Scientist: The target is TipAS antibiotic-recognition domain-containing protein: MSTEERQFTPEEEEYIRGCWDRTITKLVELFDGKTATDDPRALDTLAEHHGWIMEYWPIDFDMYIELGRFYVAFPEPYARFEAFRTGLADYVAEIVEAYARERRPQ

The starting nanobody, numbered sequentially along its chain, is: QVQLVESGGGSVQAGGSLRLSCAASGRTSRIFLLAWFRQAPGKERENVAVIIQILGFTYYAESVKGRFTISRDNAKNTVYLQMNSLKPEDTAVYYCAAGRGVSIGLLQPDFYDYWGQGTQVTVSS

The two are predicted to dock like this:
């Protein structure tokens, strides 16, 4: 328990933020290519992101889904997606829901 | 098993500044969401600011945006609220709160698992 109280370094926080930026870039590419929101490539994009942040923030599947829902619904993150492409936030919201349906561990 | 202790409250004249601190102790390893709420007499407890530890995300209520800044010192397990340009309407008991997850409900008091006892802030005109 005490070892789980480790503070994140500025470098670790920068890495985690970079993972999110990289994920957004892939999501823009999928959106521009009109990739279906339940396509394996779209779902793999979220799975990769979750895997990268798990190295520093051990969140389970359900917590990751709630994080995704937060980013596509809360005003500031929503606006960030829309700044890349009109409609991107809603597109990503569909991917999050498809991911929740189709990739839940059994 | 998490304790939150606020400090830094007091009385100031309008236009003044205060810095609140919230020290967290106990089993803090799963605290990812820290927030400040406030409650004025006769009003519901309302969110003032939120910080998500690992993501560096911050949120501010519209009424305090540009005047208040939430920040953290992970080495001390402490969250701060810097309050500038204070107004009489900011008079309230300020509470620190901590949550074990992240959710769209992070502005709602019921989402938070741990609470401090509060610190009074009074702003006179």
């Amino acid at each position: 328990m005490s070892t789980e109280e480790r503070q994140f370094t500025p470098e670790e926080e920068e890495y985690i933020r970079g993972c999110w930026d990289r994920t957004i870039t892939k999501l823009v590419e999928l959106f521009d290519g009109k990739t279906a929101t339940d396509d394996p490539r779209a779902l793999d994009t979220l799975a990769e992101h979750h895997g990268w942040i798990m190295e520093y923030w051990p969140i389970d599947f359900d917590m990751y889904i709630e994080l995704g829902r937060f980013y596509v619904a809360f005003p500031e993150p929503y606006a960030r997606f829309e700044a890349f492409r009109t409609g991107l936030a809603d597109y990503v919201a569909e991917i999050v829901e498809a991911y929740a349906r189709e990739r839940r561990p059994q | 098993q998490v304790q939150l202790v606020e400090s830094g409250g007091g009385s100031v004249q309008a236009g003044g500044s205060l810095r609140l601190s919230c020290a967290a102790s106990g089993r803090t390893s799963r605290i990812f969401l820290l927030a400040w709420f406030r409650q004025a007499p006769g009003k519901e407890r309302e969110n003032v600011a939120v910080i998500i530890q690992i993501l560096g995300f911050t949120y501010y209520a519209e009424s305090v945006k540009g005047r208040f800044t939430i920040s953290r010192d992970n080495a001390k397990n402490t969250v701060y609220l810097q309050m500038n340009s204070l107004k009489p309407e900011d008079t309230a008991v300020y509470y620190c709160a901590a949550g074990r997850g992240v959710s769209i409900g992070l502005l709602q008091p019921d989402f938070y698992d741990y609470w401090g006892q509060g610190t009074q802030v009074t702003v006179s005109s």

Colleague: All structures and binding outcomes here are computed rather than measured.

Scientist: Is the interaction likely to be reinforced by F57→S in the binder's CDR2?

Colleague: No, it is predicted to weaken. The phenylalanine rests against target F70 and P77, and with serine the binder cannot be placed reliably. Serine is probably too small and polar for that surface. The starting design remains the current lead.

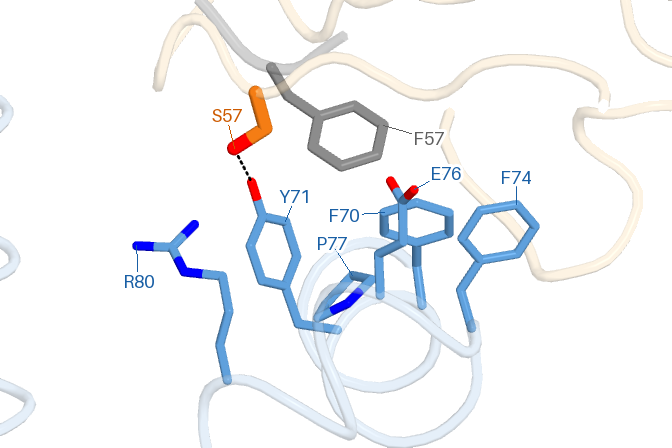
F57→S near target F70 and P77, with the old side chain gray, the new one orange and target residues blue. Each close-up shows one of several predicted models, with close polar atoms joined by dashes; only those that persist from model to model count as bonds in the text.

Scientist: Are G26→H and F32→Y in CDR1, with L107→Y in CDR3, bad news for binding?

Colleague: Yes, predicted binding suffers. Originally, binder G26 grazes target E5, while F32 and L107 lie against target W57 and F74 respectively. The variant has no dependable structure, and no single mutation can be blamed.

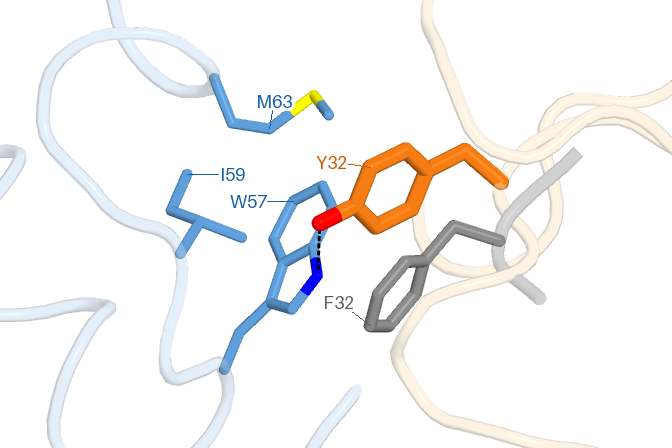
F32→Y beside target W57, I59 and M63.

Scientist: Would a design with F32→K, I54→L and L55→F bind better or worse than the current lead?

Colleague: Far worse, by prediction. Besides the ring at 32, this replaces CDR2's I54, nestled among target F8, I16 and W57, and L55, against target Y71. The new shapes may fit poorly, but the complex is too uncertain to tell.

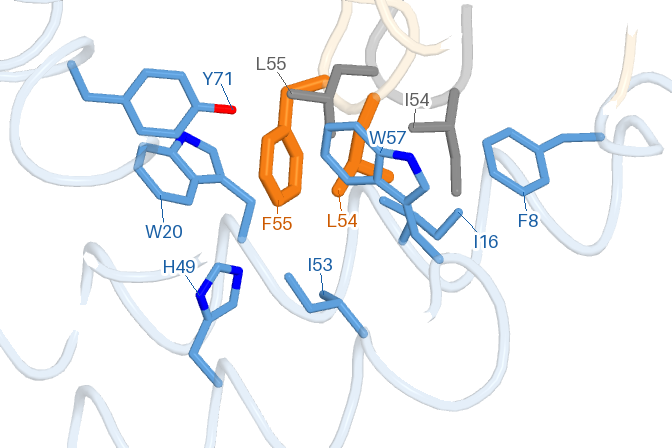
I54→L and L55→F near target F8, I16, W57 and Y71.

Scientist: If we make G26→L and F32→K, do we lose affinity?

Colleague: No, predicted affinity rises, and this becomes the current lead. Binder L26 makes no lasting contact. K32 still leans on target W57 and adds a hydrogen bond to target Y56's backbone, which suits lysine's hydrocarbon stem and polar tip. Binder R30 and I54 gain backbone hydrogen bonds, while framework R72 loses its salt bridge to target E13. Neither mutation is tested alone.

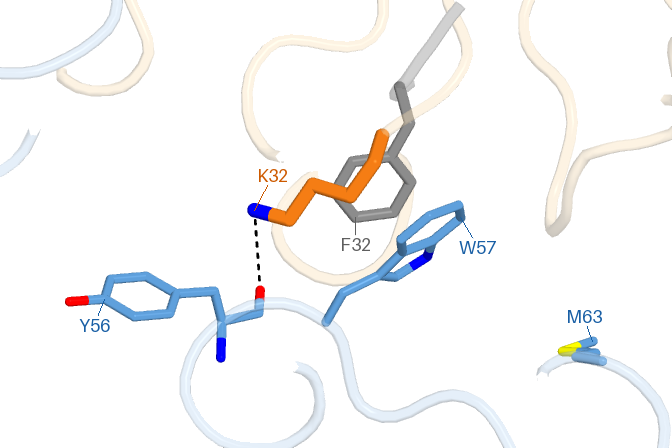
F32→K beside target Y56, W57 and M63.

Scientist: Is G101→K in CDR3 likely to reinforce the interaction?

Colleague: No, it is expected to undermine it. Glycine skims target W57, and lysine only brushes target M63. The binder shifts, gaining a salt bridge to target E13 but losing the backbone hydrogen bonds of its own R30 and I54, perhaps an unfavorable trade.

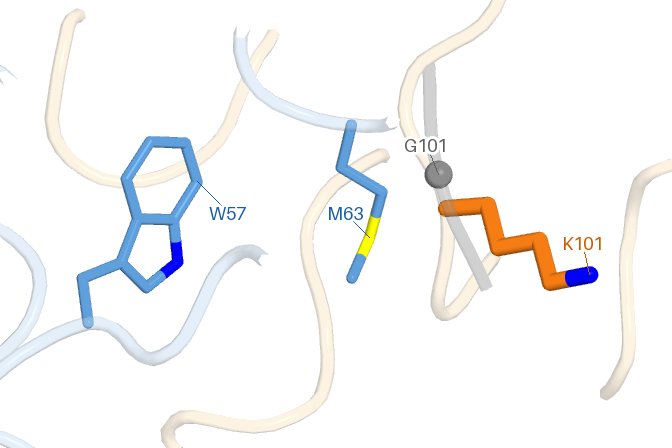
G101→K near target W57 and M63.

Scientist: Is I54→F bad news for binding?

Colleague: No, the prediction is good news, and this is now the current lead. Isoleucine contacts target I16, I53, Y56 and W57, with a backbone hydrogen bond to W20. Phenylalanine gives up that bond and sits among target F8, I16 and W57. A ring plausibly suits this aromatic pocket better.

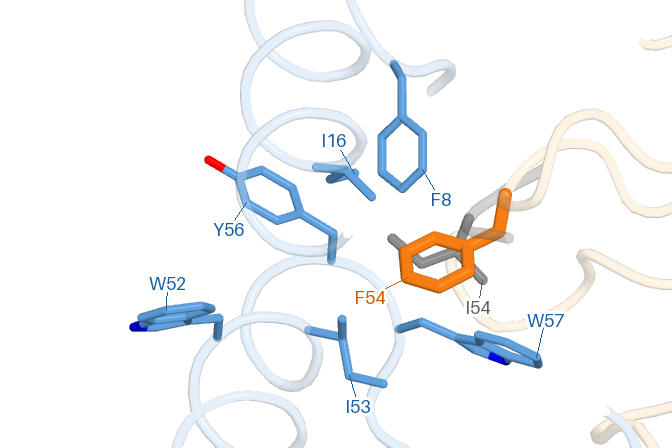
I54→F among target F8, I16, Y56 and W57.

Scientist: Would F54→L with T58→D, both in CDR2, bind better or worse?

Colleague: Far worse, as modelled, with no trustworthy binding arrangement. Leucine removes the ring from the pocket, and aspartate puts a negative charge where threonine grazes target E76. Lost packing and charge repulsion could both contribute.

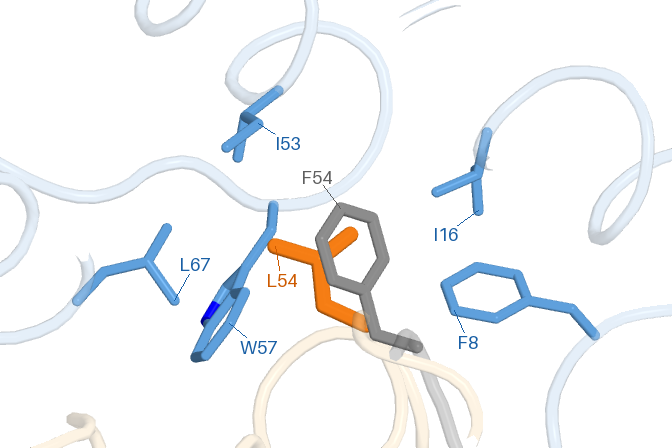
F54→L near target F8, I16 and W57.

Scientist: If we make R100→Y, V102→F and L106→M in CDR3, do we lose affinity?

Colleague: Yes, computed affinity falls sharply. Binder position 100 stays peripheral, 102 trades target F70 for M63 and E66, and 106 keeps target F70 and F74. Binder R30 loses its hold on target W57 and P58, but these changes don't clearly explain so large a drop.

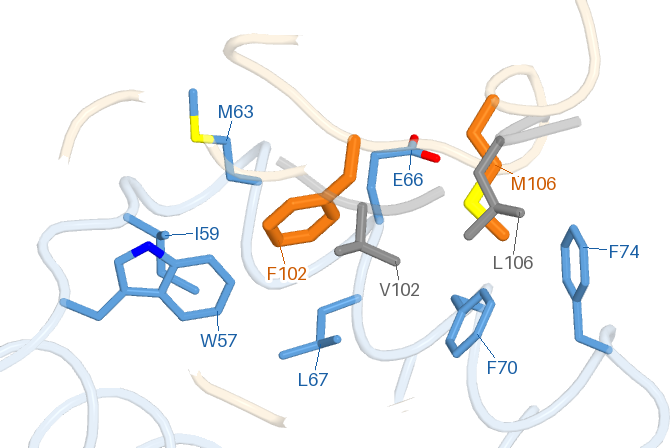
V102→F and L106→M near target M63, E66, F70 and F74.

Scientist: Are T28→N and R30→Y in CDR1, with G101→N, likely to reinforce the interaction?

Colleague: No, it is predicted to be much weaker. Binder N28 stays at the fringe, Y30 reaches target F8, and N101 meets target M63. Position 30 loses its backbone hydrogen bond to target W57, but other contacts form, so the cause is unclear.

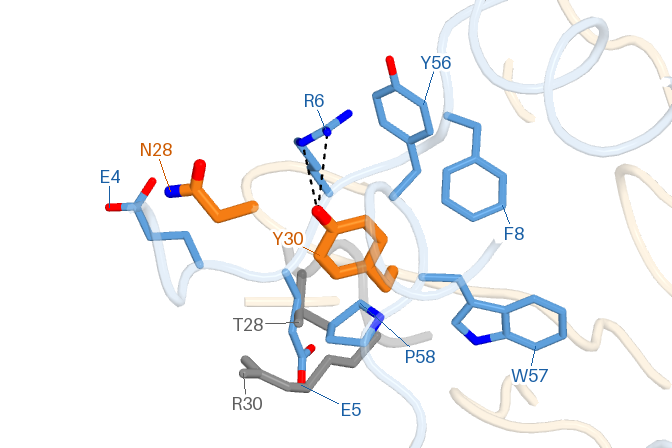
R30→Y and T28→N near target E5, F8, W57 and P58.

Scientist: Is V102→F alone bad news?

Colleague: Neither good nor bad: predicted binding is about the same, so the current lead keeps valine. Both side chains cover target W57, L67 and F70. The ring also reaches target E66, apparently finding room without much benefit.

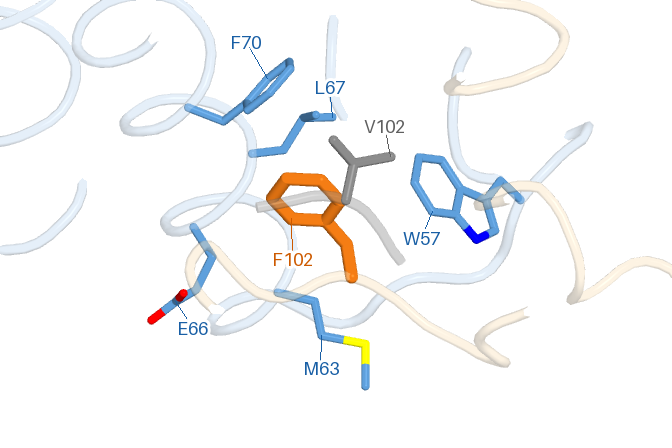
V102→F beside target W57, E66, L67 and F70.

Scientist: Would Q53→P in CDR2, with G101→K and V102→F, bind better or worse?

Colleague: Far better, by prediction, and all three enter the current lead. The binder shifts, setting K101 against target M63 and spreading F102 across target W57, M63, E66, L67 and F70. Binder K32 now hydrogen-bonds to target P58's backbone. Position 53 loses its faint contact with target E13, though proline may stiffen the loop.

Alone, G101→K is unfavorable in an earlier design and V102→F is neutral. The gain may therefore come from proline or from the mutations cooperating, and these designs cannot separate the two.

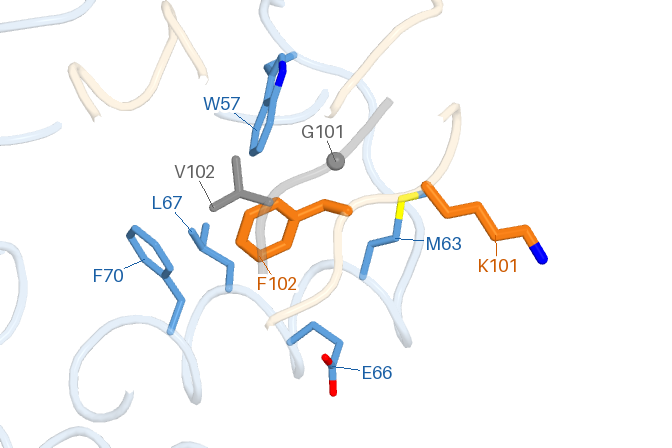
V102→F and G101→K near target W57, M63, E66, L67 and F70.

Scientist: If we make K101→N, I104→S and L106→I in CDR3, do we lose affinity?

Colleague: Yes, expected affinity drops steeply. Binder N101 still meets target M63. S104 adds a hydrogen bond to target E66 but stops packing against E66 and A73, and I106 loses target F70. CDR2's backbone hydrogen bonds to target R80 also disappear. The new polar contact seems a poor substitute.

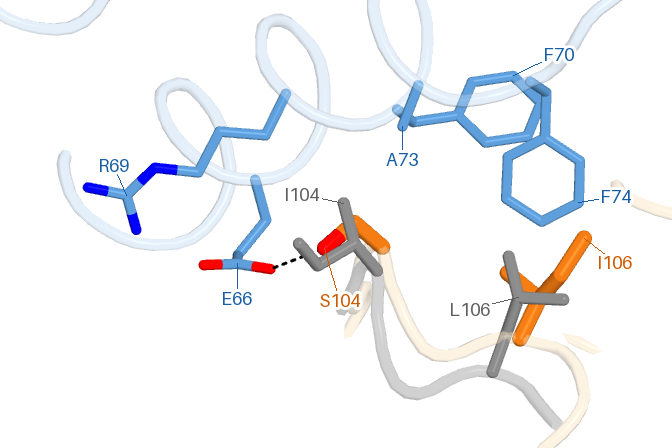
I104→S and L106→I near target E66, F70, A73 and F74.

Scientist: Is F54→K likely to reinforce the interaction?

Colleague: No, it is predicted to undermine it badly, leaving the binder's placement uncertain. In the current lead, this ring nestles among target F8, Y56 and W57. Lysine would put a charge among those aromatics, probably at a high cost.

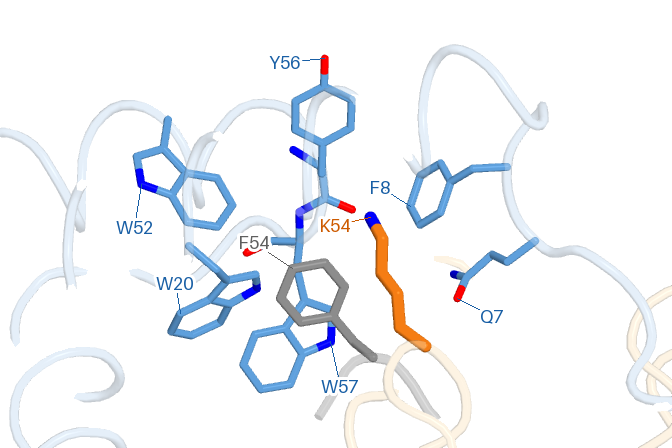
F54→K laid onto the earlier design's pose, near target F8, Y56 and W57.

Scientist: Is F57→S bad news in the current lead?

Colleague: Yes, very bad for predicted binding. Phenylalanine covers target F70, F74 and P77, whereas serine only skims F70 and Y71. The binder shifts and loses its backbone hydrogen bonds to target R80. With the same mutation hurting in two backgrounds, hydrophobic bulk appears important here.

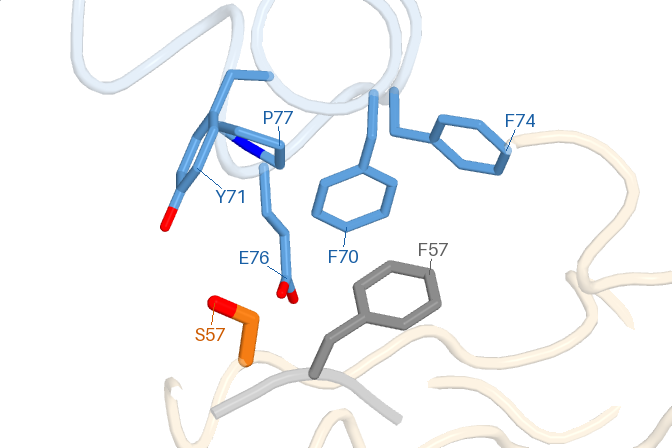
F57→S near target F70, Y71, F74 and P77.

Scientist: Would F102→Y, I104→S and L106→D together bind better or worse?

Colleague: Far worse, as computed, and the binder docks differently. Its Y102 hydrogen-bonds to target E66 but leaves W57, M63 and L67. Binder S104 makes only a backbone hydrogen bond with target A73, and D106 loses target F70. Together, these side chains are probably too polar for this largely hydrophobic face.

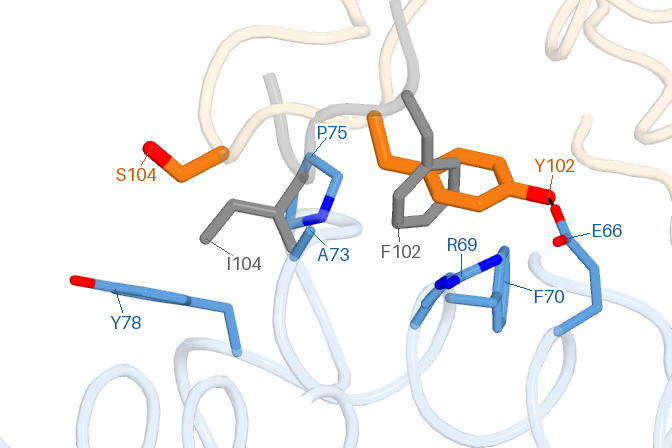
F102→Y and I104→S near target E66, R69, F70 and A73, with the old binder laid onto the new pose.

Scientist: If we make S103→N in CDR3, do we lose affinity?

Colleague: No, predicted affinity is roughly kept. Both side chains hydrogen-bond to target E66, so either seems adequate. The current lead retains serine.

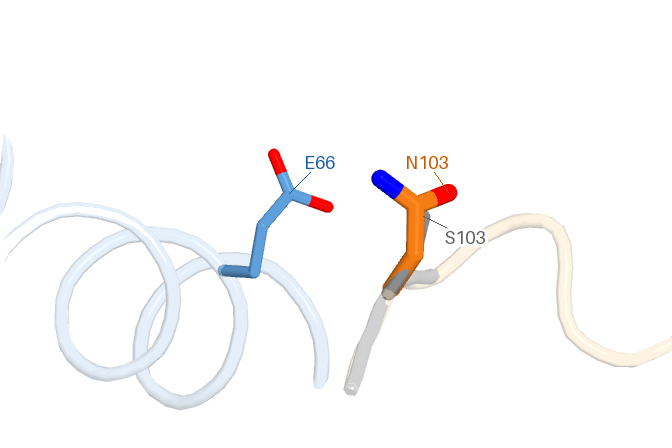
S103→N beside target E66.

Scientist: Is F102→G likely to reinforce the interaction?

Colleague: No, modelled binding is far weaker, and no convincing complex emerges. Glycine removes the ring spanning target W57, M63, E66, L67 and F70, probably leaving a gap and loosening CDR3.

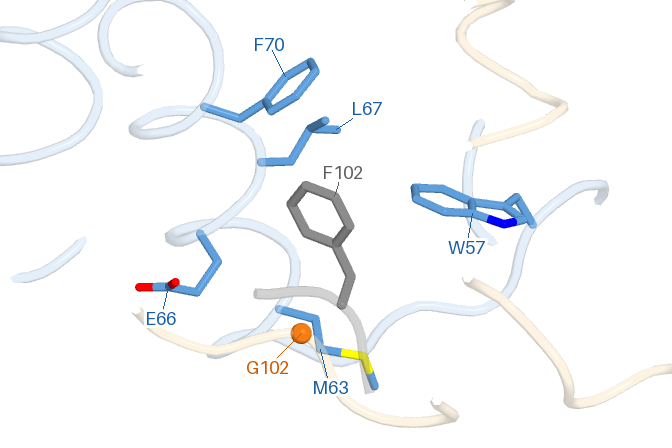
F102→G laid onto the earlier design's pose, near target W57, M63, L67 and F70.

Scientist: Which design is best overall?

Colleague: The one carrying G26→L, F32→K, Q53→P, I54→F, G101→K and V102→F. It is predicted to bind far better than the start, with a confidently modelled interface. Its sequence is: QVQLVESGGGSVQAGGSLRLSCAASLRTSRIKLLAWFRQAPGKERENVAVIIPFLGFTYYAESVKGRFTISRDNAKNTVYLQMNSLKPEDTAVYYCAAGRKFSIGLLQPDFYDYWGQGTQVTVSS

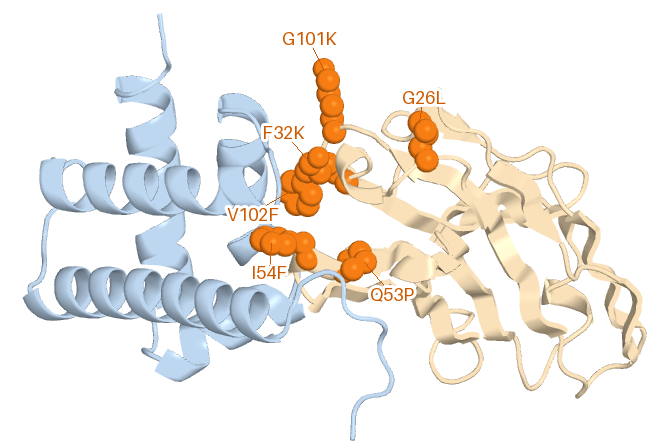
The final complex, with the target pale blue, the binder pale orange and side chains that differ from the start as orange spheres.

Scientist: What does this target want from a binder?

Colleague: The predictions favor hydrophobic coverage around target W57 and F70. In CDR2, that means phenylalanine at 54, among target F8, Y56 and W57, and at 57, over target F70, F74 and P77, with binder L55 alongside. In CDR3, they favor a nonpolar side chain at 102, with isoleucine at 104 and leucine at 106, though those last two are only changed in combinations.

Polar contacts complete the interface. Lysine at binder position 32 can both lean on target W57 and reach the nearby backbone, while serine or asparagine at 103 pairs with target E66. Binder P53 and K101 are supported only as a set with F102.

The predictions argue against a positive charge at binder position 54, serine at 57, glycine at 102, and trading CDR3's hydrophobic side chains for polar ones, even when new hydrogen bonds form.